Mutations at the interface of a nanobody and a Streptomyces STAS domain protein

The starting design is a 122-residue nanobody modelled against a STAS domain-containing protein from Streptomyces, with CDR2 lying on a helical surface and CDR3 reaching along a neighboring strand. All structures and mutation effects here are computed, not measured. Residues are numbered sequentially along each chain, without an antibody numbering scheme.

Target: MPDSVSRPTCIVEQYTSEGSWVVVVRGDLDMDTVPALREAMERAASALPVLILDVSEVSFADSTALNLLLRIHQTTTLRIAAAPAQMLRMLEVTGTDQVLNLYPSTEQACAATTR

Starting design: QVQLQESGGGLVQAGGSLRLSCAASGTIISIYGTGWYRQAPGKERELVASILRGGFTFYADSVKGRFTISRDNAKNTVYLQMNSLKPEDTAVYYCAVNKRSRGTYGPPEKYWGQGTQVTVSS

Folding the sequences together gives this model.
């Protein structure tokens, strides 16, 4: 039973909140799941000025995923919310924590002001 | 204080090459990420390439395969090798450091050099 919806995805939920588009992800962010995530994030970035990625249930992210986050960071206001301790350590080791906008919760990422 | 000094810009024919250098002081580029940005007239400044802790690199799609970022930690200097240059690469090129001095959260601080002009003639 192959179909177009069988493409691997990490996306659990998407919604809008006060001018921000929120994408909630879970599990592995890697070469298998990144293509669907990229499409969703690019669509969100073209639709609203602020994109929030809730990573609270992410278990793993590889270099493909980190490159996606850095690319999206260039094109919109990207906020990474609720990174688990293990993901924070990976961001620190790679130095992406020095680039990405990190927030302790999705609520705080939504409430943040820019401009 | 963080100071960044770019050099190596100039006029070059399409298809040619240039190497930009950015000497940093007041920061440690092997710990804090360094990147090259460019701004063409009438356009917003855009990231071209960055090199982060541990040598993690990023390239904009428009330069991938043509530009290479590197660094010399002993000299605290980052480089941008630009090959196969096109007129569309014409811009002022800026070195920048993103630095998170305190805390884990919120936007990092960004420090800029004064820029170096790159002009690619057809």
């Amino acid at each position: 039973m192959p179909d177009s919806v069988s493409r691997p995805t990490c996306i659990v939920e998407q919604y809008t909140s006060e001018g921000s588009w929120v994408v909630v992800v879970r599990g592995d962010l890697d070469m298998d799941t990144v293509p669907a995530l990229r499409e969703a994030m690019e669509r969100a970035a073209s639709a609203l000025p602020v994109l929030i990625l809730d990573v609270s249930e992410v278990s793993f992210a590889d270099s493909t995923a980190l490159n996606l986050l850095l690319r999206i960071h260039q094109t919109t206001t990207l906020r990474i919310a609720a990174a688990p301790a293990q993901m924070l350590r990976m961001l620190e080791v790679t130095g992406t924590d020095q680039v990405l906008n990190l927030y302790p919760s999705t609520e705080q990422a939504c409430a943040a002001t820019t401009r | 204080q963080v100071q960044l000094q770019e050099s190596g810009g100039g006029l070059v024919q399409a298809g040619g090459s240039l190497r930009l250098s950015c000497a940093a002081s007041g920061t440690i580029i092997s710990i804090y990420g360094t990147g090259w940005y460019r701004q063409a007239p009438g356009k917003e400044r855009e990231l071209v390439a960055s090199i982060l802790r541990g040598g993690f690199t990023f390239y904009a799609d428009s330069v991938k395969g043509r530009f290479t970022i590197s660094r010399d930690n002993a000299k605290n200097t980052v480089y941008l090798q630009m090959n196969s240059l096109k007129p569309e690469d014409t811009a002022v090129y800026y070195c920048a450091v993103n630095k998170r001095s305190r805390g884990t959260y919120g936007p990092p601080e960004k420090y800029w050099g004064q820029g170096t002009q790159v002009t690619v003639s057809s």

In CDR2, L52, F56 and F58 cover a largely nonpolar patch that includes target L66, L70, G95, T96 and V99, while R53 hydrogen-bonds to the backbone of target E92. Framework D61 forms a salt bridge with target R71, and Y32 of CDR1 rests on target Q98. In CDR3, R100 and G106 hydrogen-bond to the target backbone, and Y105 lies across target L102, Y103 and P104. Each design is compared with its parent, the best design so far.

F58P+Y105N, in CDR2 and CDR3, scores below the starting design. Proline only grazes target L70, where phenylalanine covered L70, R71 and Q74, and asparagine retains only target P104. The loss of aromatic surface at either site could be responsible.

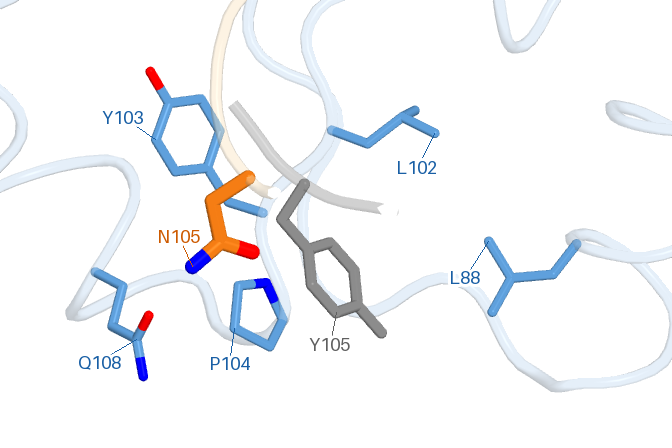
Y105N, with the old side chain in gray, the new one in orange, and target residues including L102, Y103 and P104 in blue. Only one of the repeated predictions is pictured each time, with dashes for its possible hydrogen bonds; the text goes by what most predictions agree on, which may be fewer bonds.

N98T+K99R, in CDR3, is favored by the calculation and becomes the parent. Binder T98 trades contact with target V99 for a hydrogen bond to the backbone of target Q98, which R99 only brushes, as the lysine did. The backbones of binder I31 and G33 also bond to Q98, and binder R53 gains a salt bridge with target D97. This richer polar network may explain the gain, though neither mutation is tested alone.

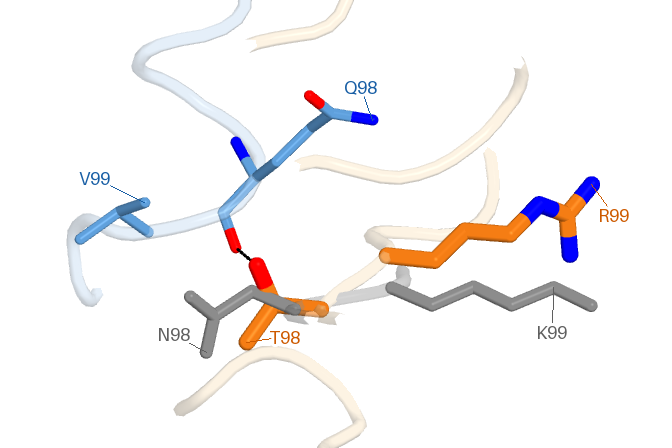
N98T+K99R beside target Q98 and V99.

For L52Y, in CDR2, the predicted effect is strongly negative. The larger ring adds target L70 and V99 to the leucine's G95 and T96, but binder R53 loses its hold on target Q98 and binder F56 leaves target T96. In this parent, the extra bulk may unsettle its neighbors.

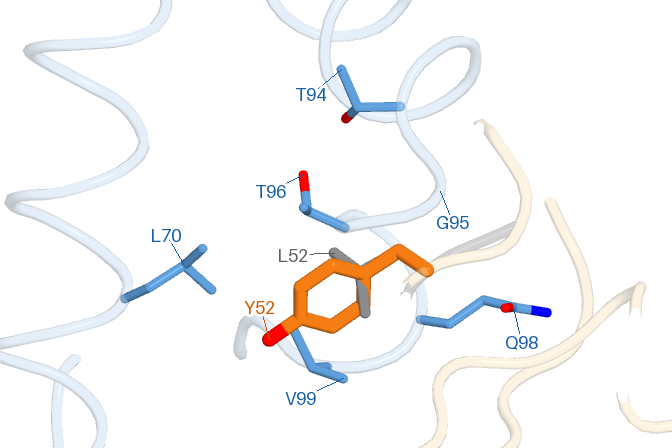
L52Y with target L70, G95, T96 and V99.

T104I, in CDR3, weakens predicted binding. Isoleucine reaches target L88, whereas threonine had no stable partner, but the backbones of binder I31, G33 and R53 lose their hydrogen bonds to target Q98. The new nonpolar contact apparently does not make up for them.

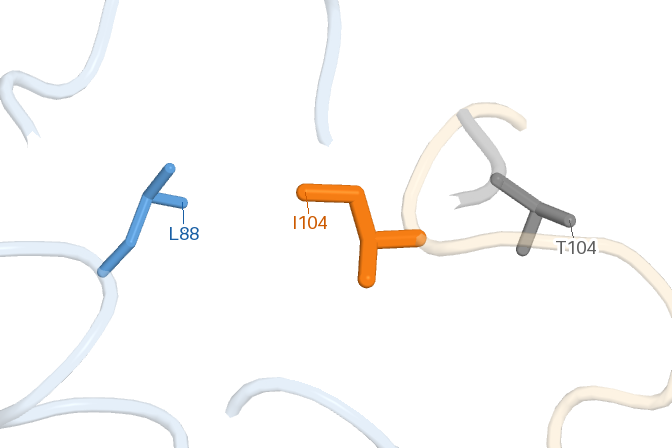
T104I near target L88.

R53N+R100K+G106R, spanning CDR2 and CDR3, is much less likely to bind, by the model. The nanobody cannot be placed reliably, so its new contacts are unknown. The mutations remove the arginines that bonded to target E92, D97 and L100 and add bulk where glycine paired with the backbone of target L102; any of these could be costly.

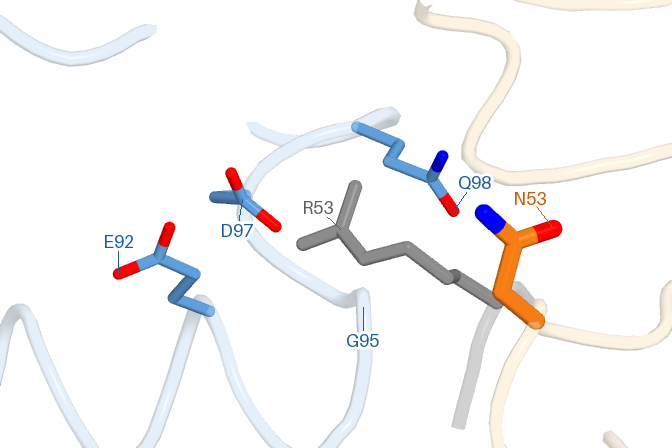
R53N, overlaid on the parent's pose, with target E92, G95, D97 and Q98.

R100K+Y105I, within CDR3, scores far below the parent. Lysine keeps the hydrogen bond to the backbone of target L100 but not to D97, neither new side chain rests on target L102, and the bonds from binder I31, G33 and R53 to target Q98 disappear. Arginine's broad guanidinium group may bridge backbone carbonyls better than lysine's amine, although the missing ring could matter as much.

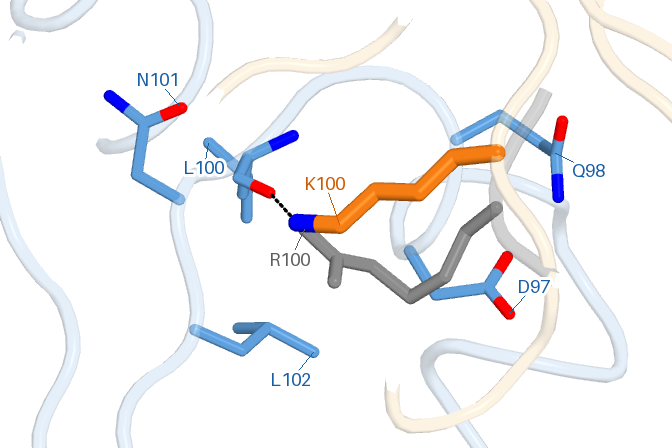
R100K with target D97, Q98, L100 and L102.

G33A+L52Y+T104I, touching all three CDRs, strengthens predicted binding and is carried forward. Binder A33 sits lightly against target Q98 and V99, where glycine offered a backbone bond to Q98. Y52 again spans target L70, G95, T96 and V99, I104 now lies on target D97 and L102, and binder R100 adds a bond to the backbone of Q98. L52Y and T104I were each disfavored alone in the same parent, so their effects depend on context. The alanine methyl may help seat the loops, but no design isolates it.

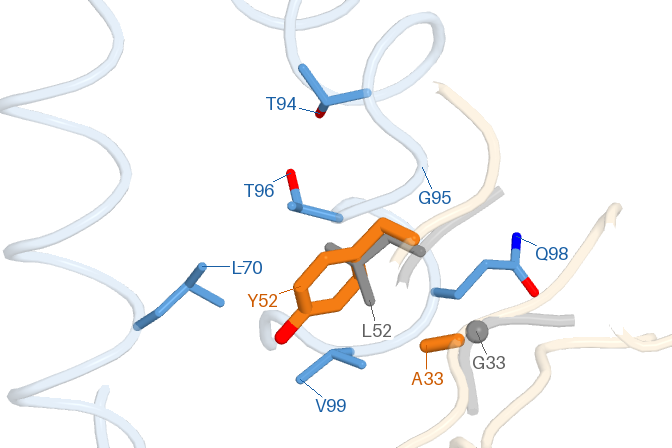
G33A and L52Y with target L70, G95, T96, Q98 and V99.

Y32L+A33F, in CDR1, is strongly disfavored by the calculation. Leucine meets target Q98 more fully than tyrosine did, but phenylalanine only skims it. Binder Y52 loses target G95, and binder G54 loses its backbone hydrogen bond with target T94, suggesting that a large ring at position 33 displaces CDR2.

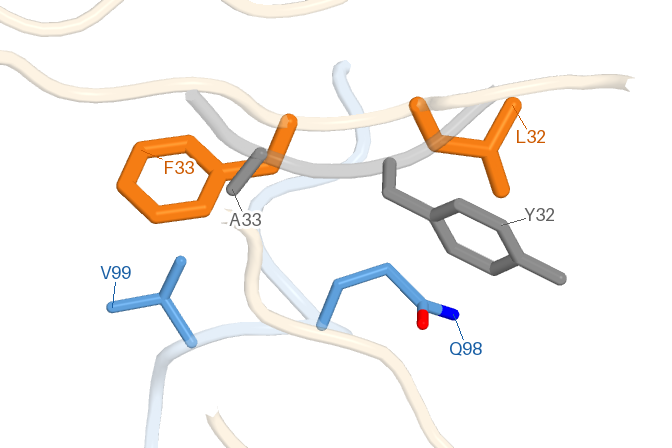
Y32L+A33F next to target Q98 and V99.

Y52F leaves predicted binding essentially unchanged, and the parent keeps its tyrosine. Phenylalanine covers the same target residues, L70, G95, T96 and V99, so the hydroxyl appears dispensable at this CDR2 position.

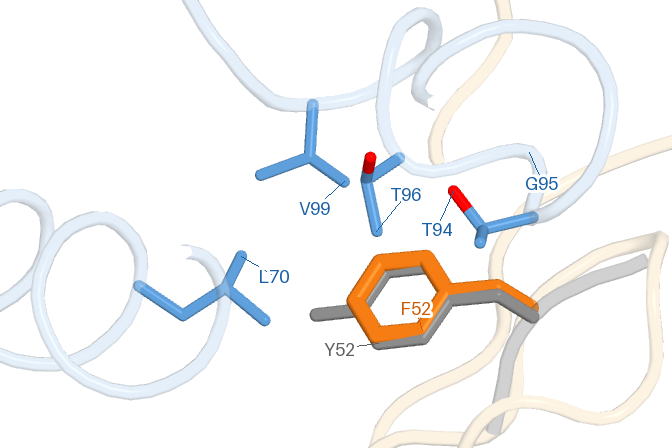
Y52F against target L70, G95, T96 and V99.

With F56I, in CDR2, predicted binding is much weaker. Phenylalanine spanned target S63, L66, L70 and T94, while isoleucine reaches only L66. Hydrophobicity alone seems insufficient here, probably because a short, branched side chain cannot cover the same surface as a flat ring.

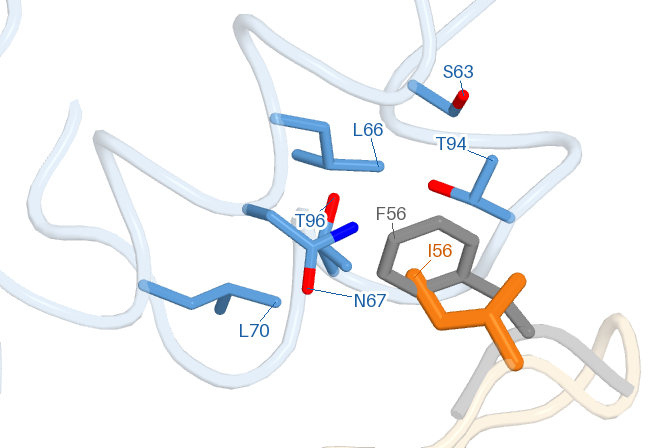
F56I with target S63, L66, L70 and T94.

Y32G+F56Y+F58Y, in CDR1 and CDR2, has a negative predicted effect. Binder position 32 stays marginal, and Y56 keeps its packing while adding a hydrogen bond to target N67. Y58, however, retains target L70 without N67 or R71, and binder R100 loses bonds to the backbone of target Q98 and V99. These losses may outweigh the new bond.

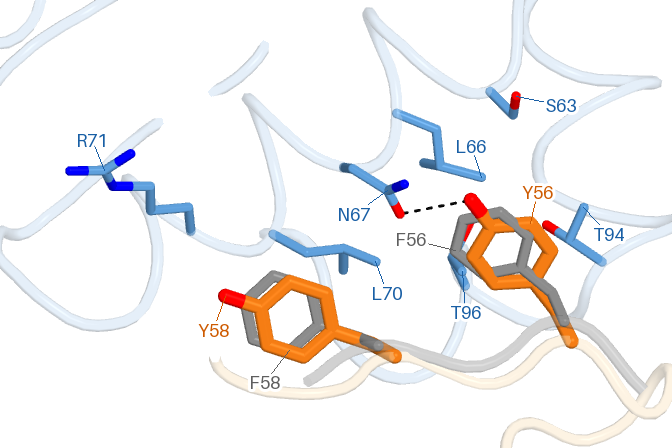
F56Y and F58Y with target L66, N67, L70 and R71.

F56A+R100Y scores far below the parent and yields no dependable placement on the target. Alanine removes the CDR2 ring that covered target L66 and L70, and tyrosine is unlikely to reproduce the CDR3 arginine's bonds along target D97 to N101. The design probably loses two anchors at once.

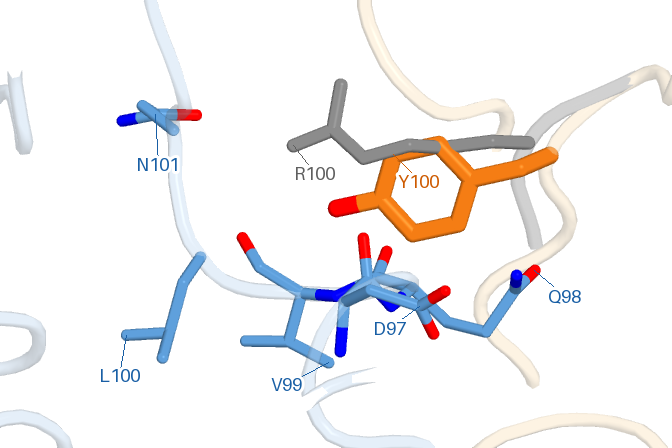
R100Y, superimposed on the parent's pose, with target D97 through N101.

The calculation strongly disfavors F56D+F58I, in CDR2. Aspartate makes no lasting contact, isoleucine keeps target L70 and R71 but loses N67, and binder Y52 withdraws from target G95 and T96. A carboxylate is costly to bury, which likely makes it a poor match for this leucine-lined surface.

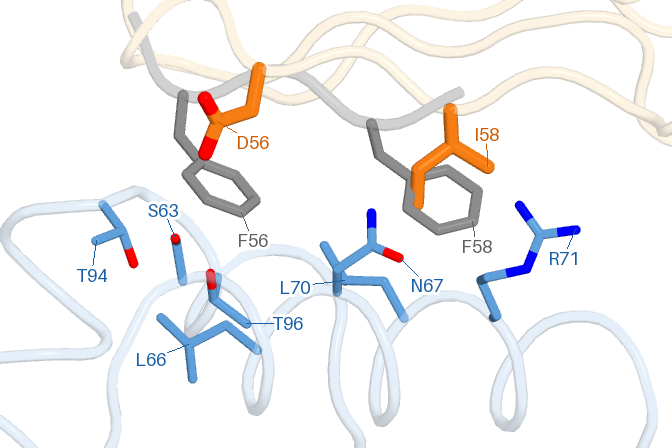
F56D+F58I with target S63, L66, N67, L70 and R71.

Y32R+F58L+I104R, one mutation in each CDR, makes binding much less likely, by the model. R32 gains a hydrogen bond to target Q98, and R104 exchanges target D97 and L102 for L88 and a salt bridge with E92. Meanwhile, binder L58, F56 and Y52 lack the earlier contacts with target N67, S63 and G95, respectively. The added polar bonds seem unable to offset poorer packing.

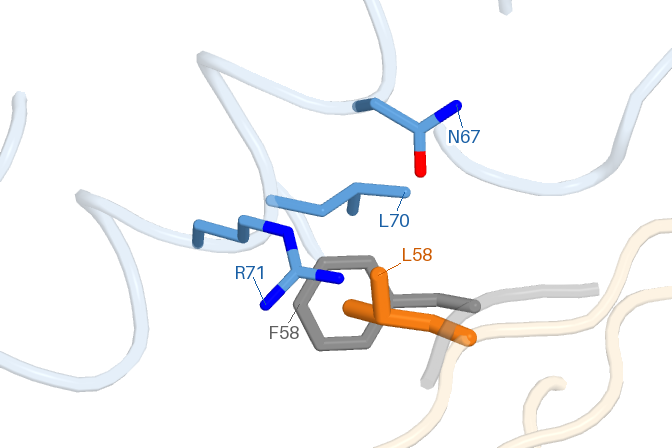
F58L beside target N67, L70 and R71.

R53H, in CDR2, scores below the parent. Histidine rests on target G95 and Q98 but lacks the arginine residue's hydrogen bonds to the backbone of target E92 and T94. It is plausibly too short to reach E92.

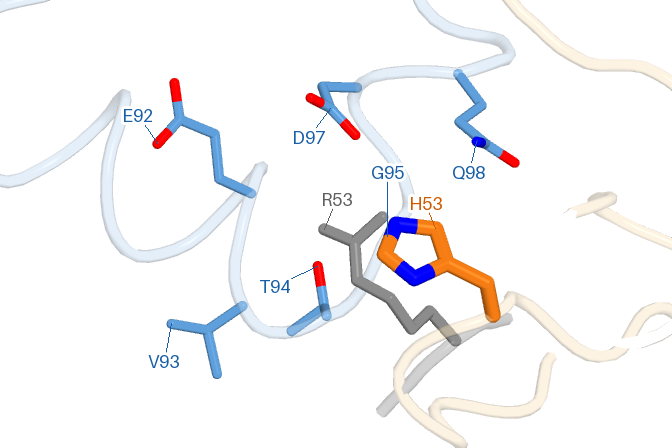
R53H with target E92, T94, G95 and Q98.

Y32S, in CDR1, has a positive predicted effect and is kept. Serine, like tyrosine, makes only glancing contact with target Q98, and binder R100 loses hydrogen bonds to target V99 and N101. The contacts do not explain the improvement.

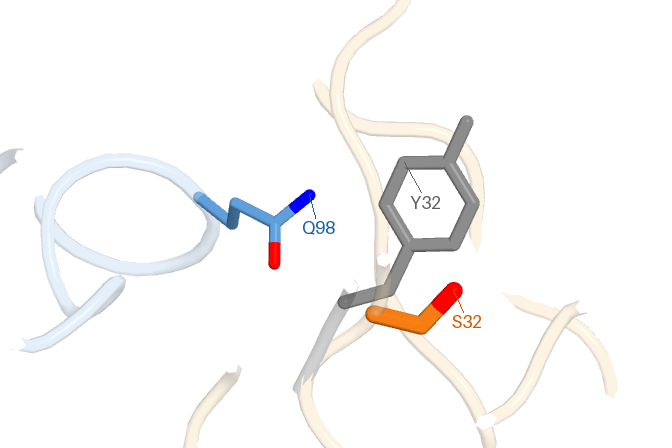
Y32S near target Q98.

The best design overall carries Y32S+G33A+L52Y+N98T+K99R+T104I. It scores far above the starting design, and its interface is predicted with confidence.

Final design: QVQLQESGGGLVQAGGSLRLSCAASGTIISISATGWYRQAPGKERELVASIYRGGFTFYADSVKGRFTISRDNAKNTVYLQMNSLKPEDTAVYYCAVTRRSRGIYGPPEKYWGQGTQVTVSS

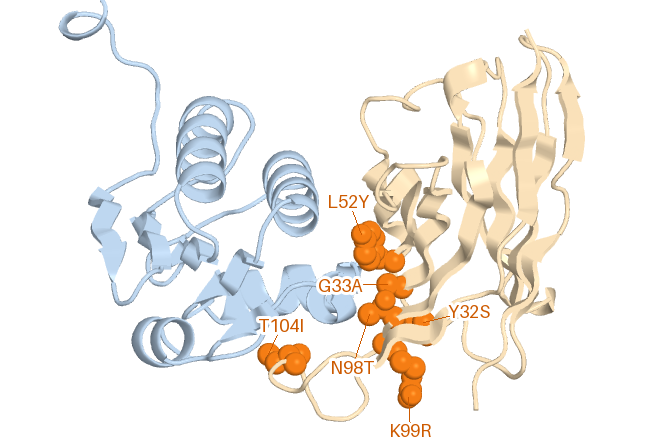
The final complex, with the target in pale blue, the binder in pale orange and the side chains that differ from the start as orange spheres.

Against this target, the predictions favor aromatic cover of the patch around target L66, L70 and T94 to V99. That means phenylalanine at binder positions 56 and 58, with the clearest evidence at 56, and tyrosine or phenylalanine at 52 when A33 and I104 accompany it. They also favor arginine at binder 53 and, judging from combined mutations, at 100, both donating hydrogen bonds to the target backbone. Small residues at binder 32 and 33, specifically serine and alanine, suit the loop whose backbone meets target Q98. In CDR3, T98 and R99 are favored as a pair, while I104 and Y105 supply nonpolar surface around target L102. The changes to avoid, by these predictions, are a smaller or charged side chain at 56, replacement of either anchoring arginine, and L52Y or T104I alone. Designs that put bulk at 33 or remove the ring at 58 or 105 also fare poorly, though those changes appear only in combination with others.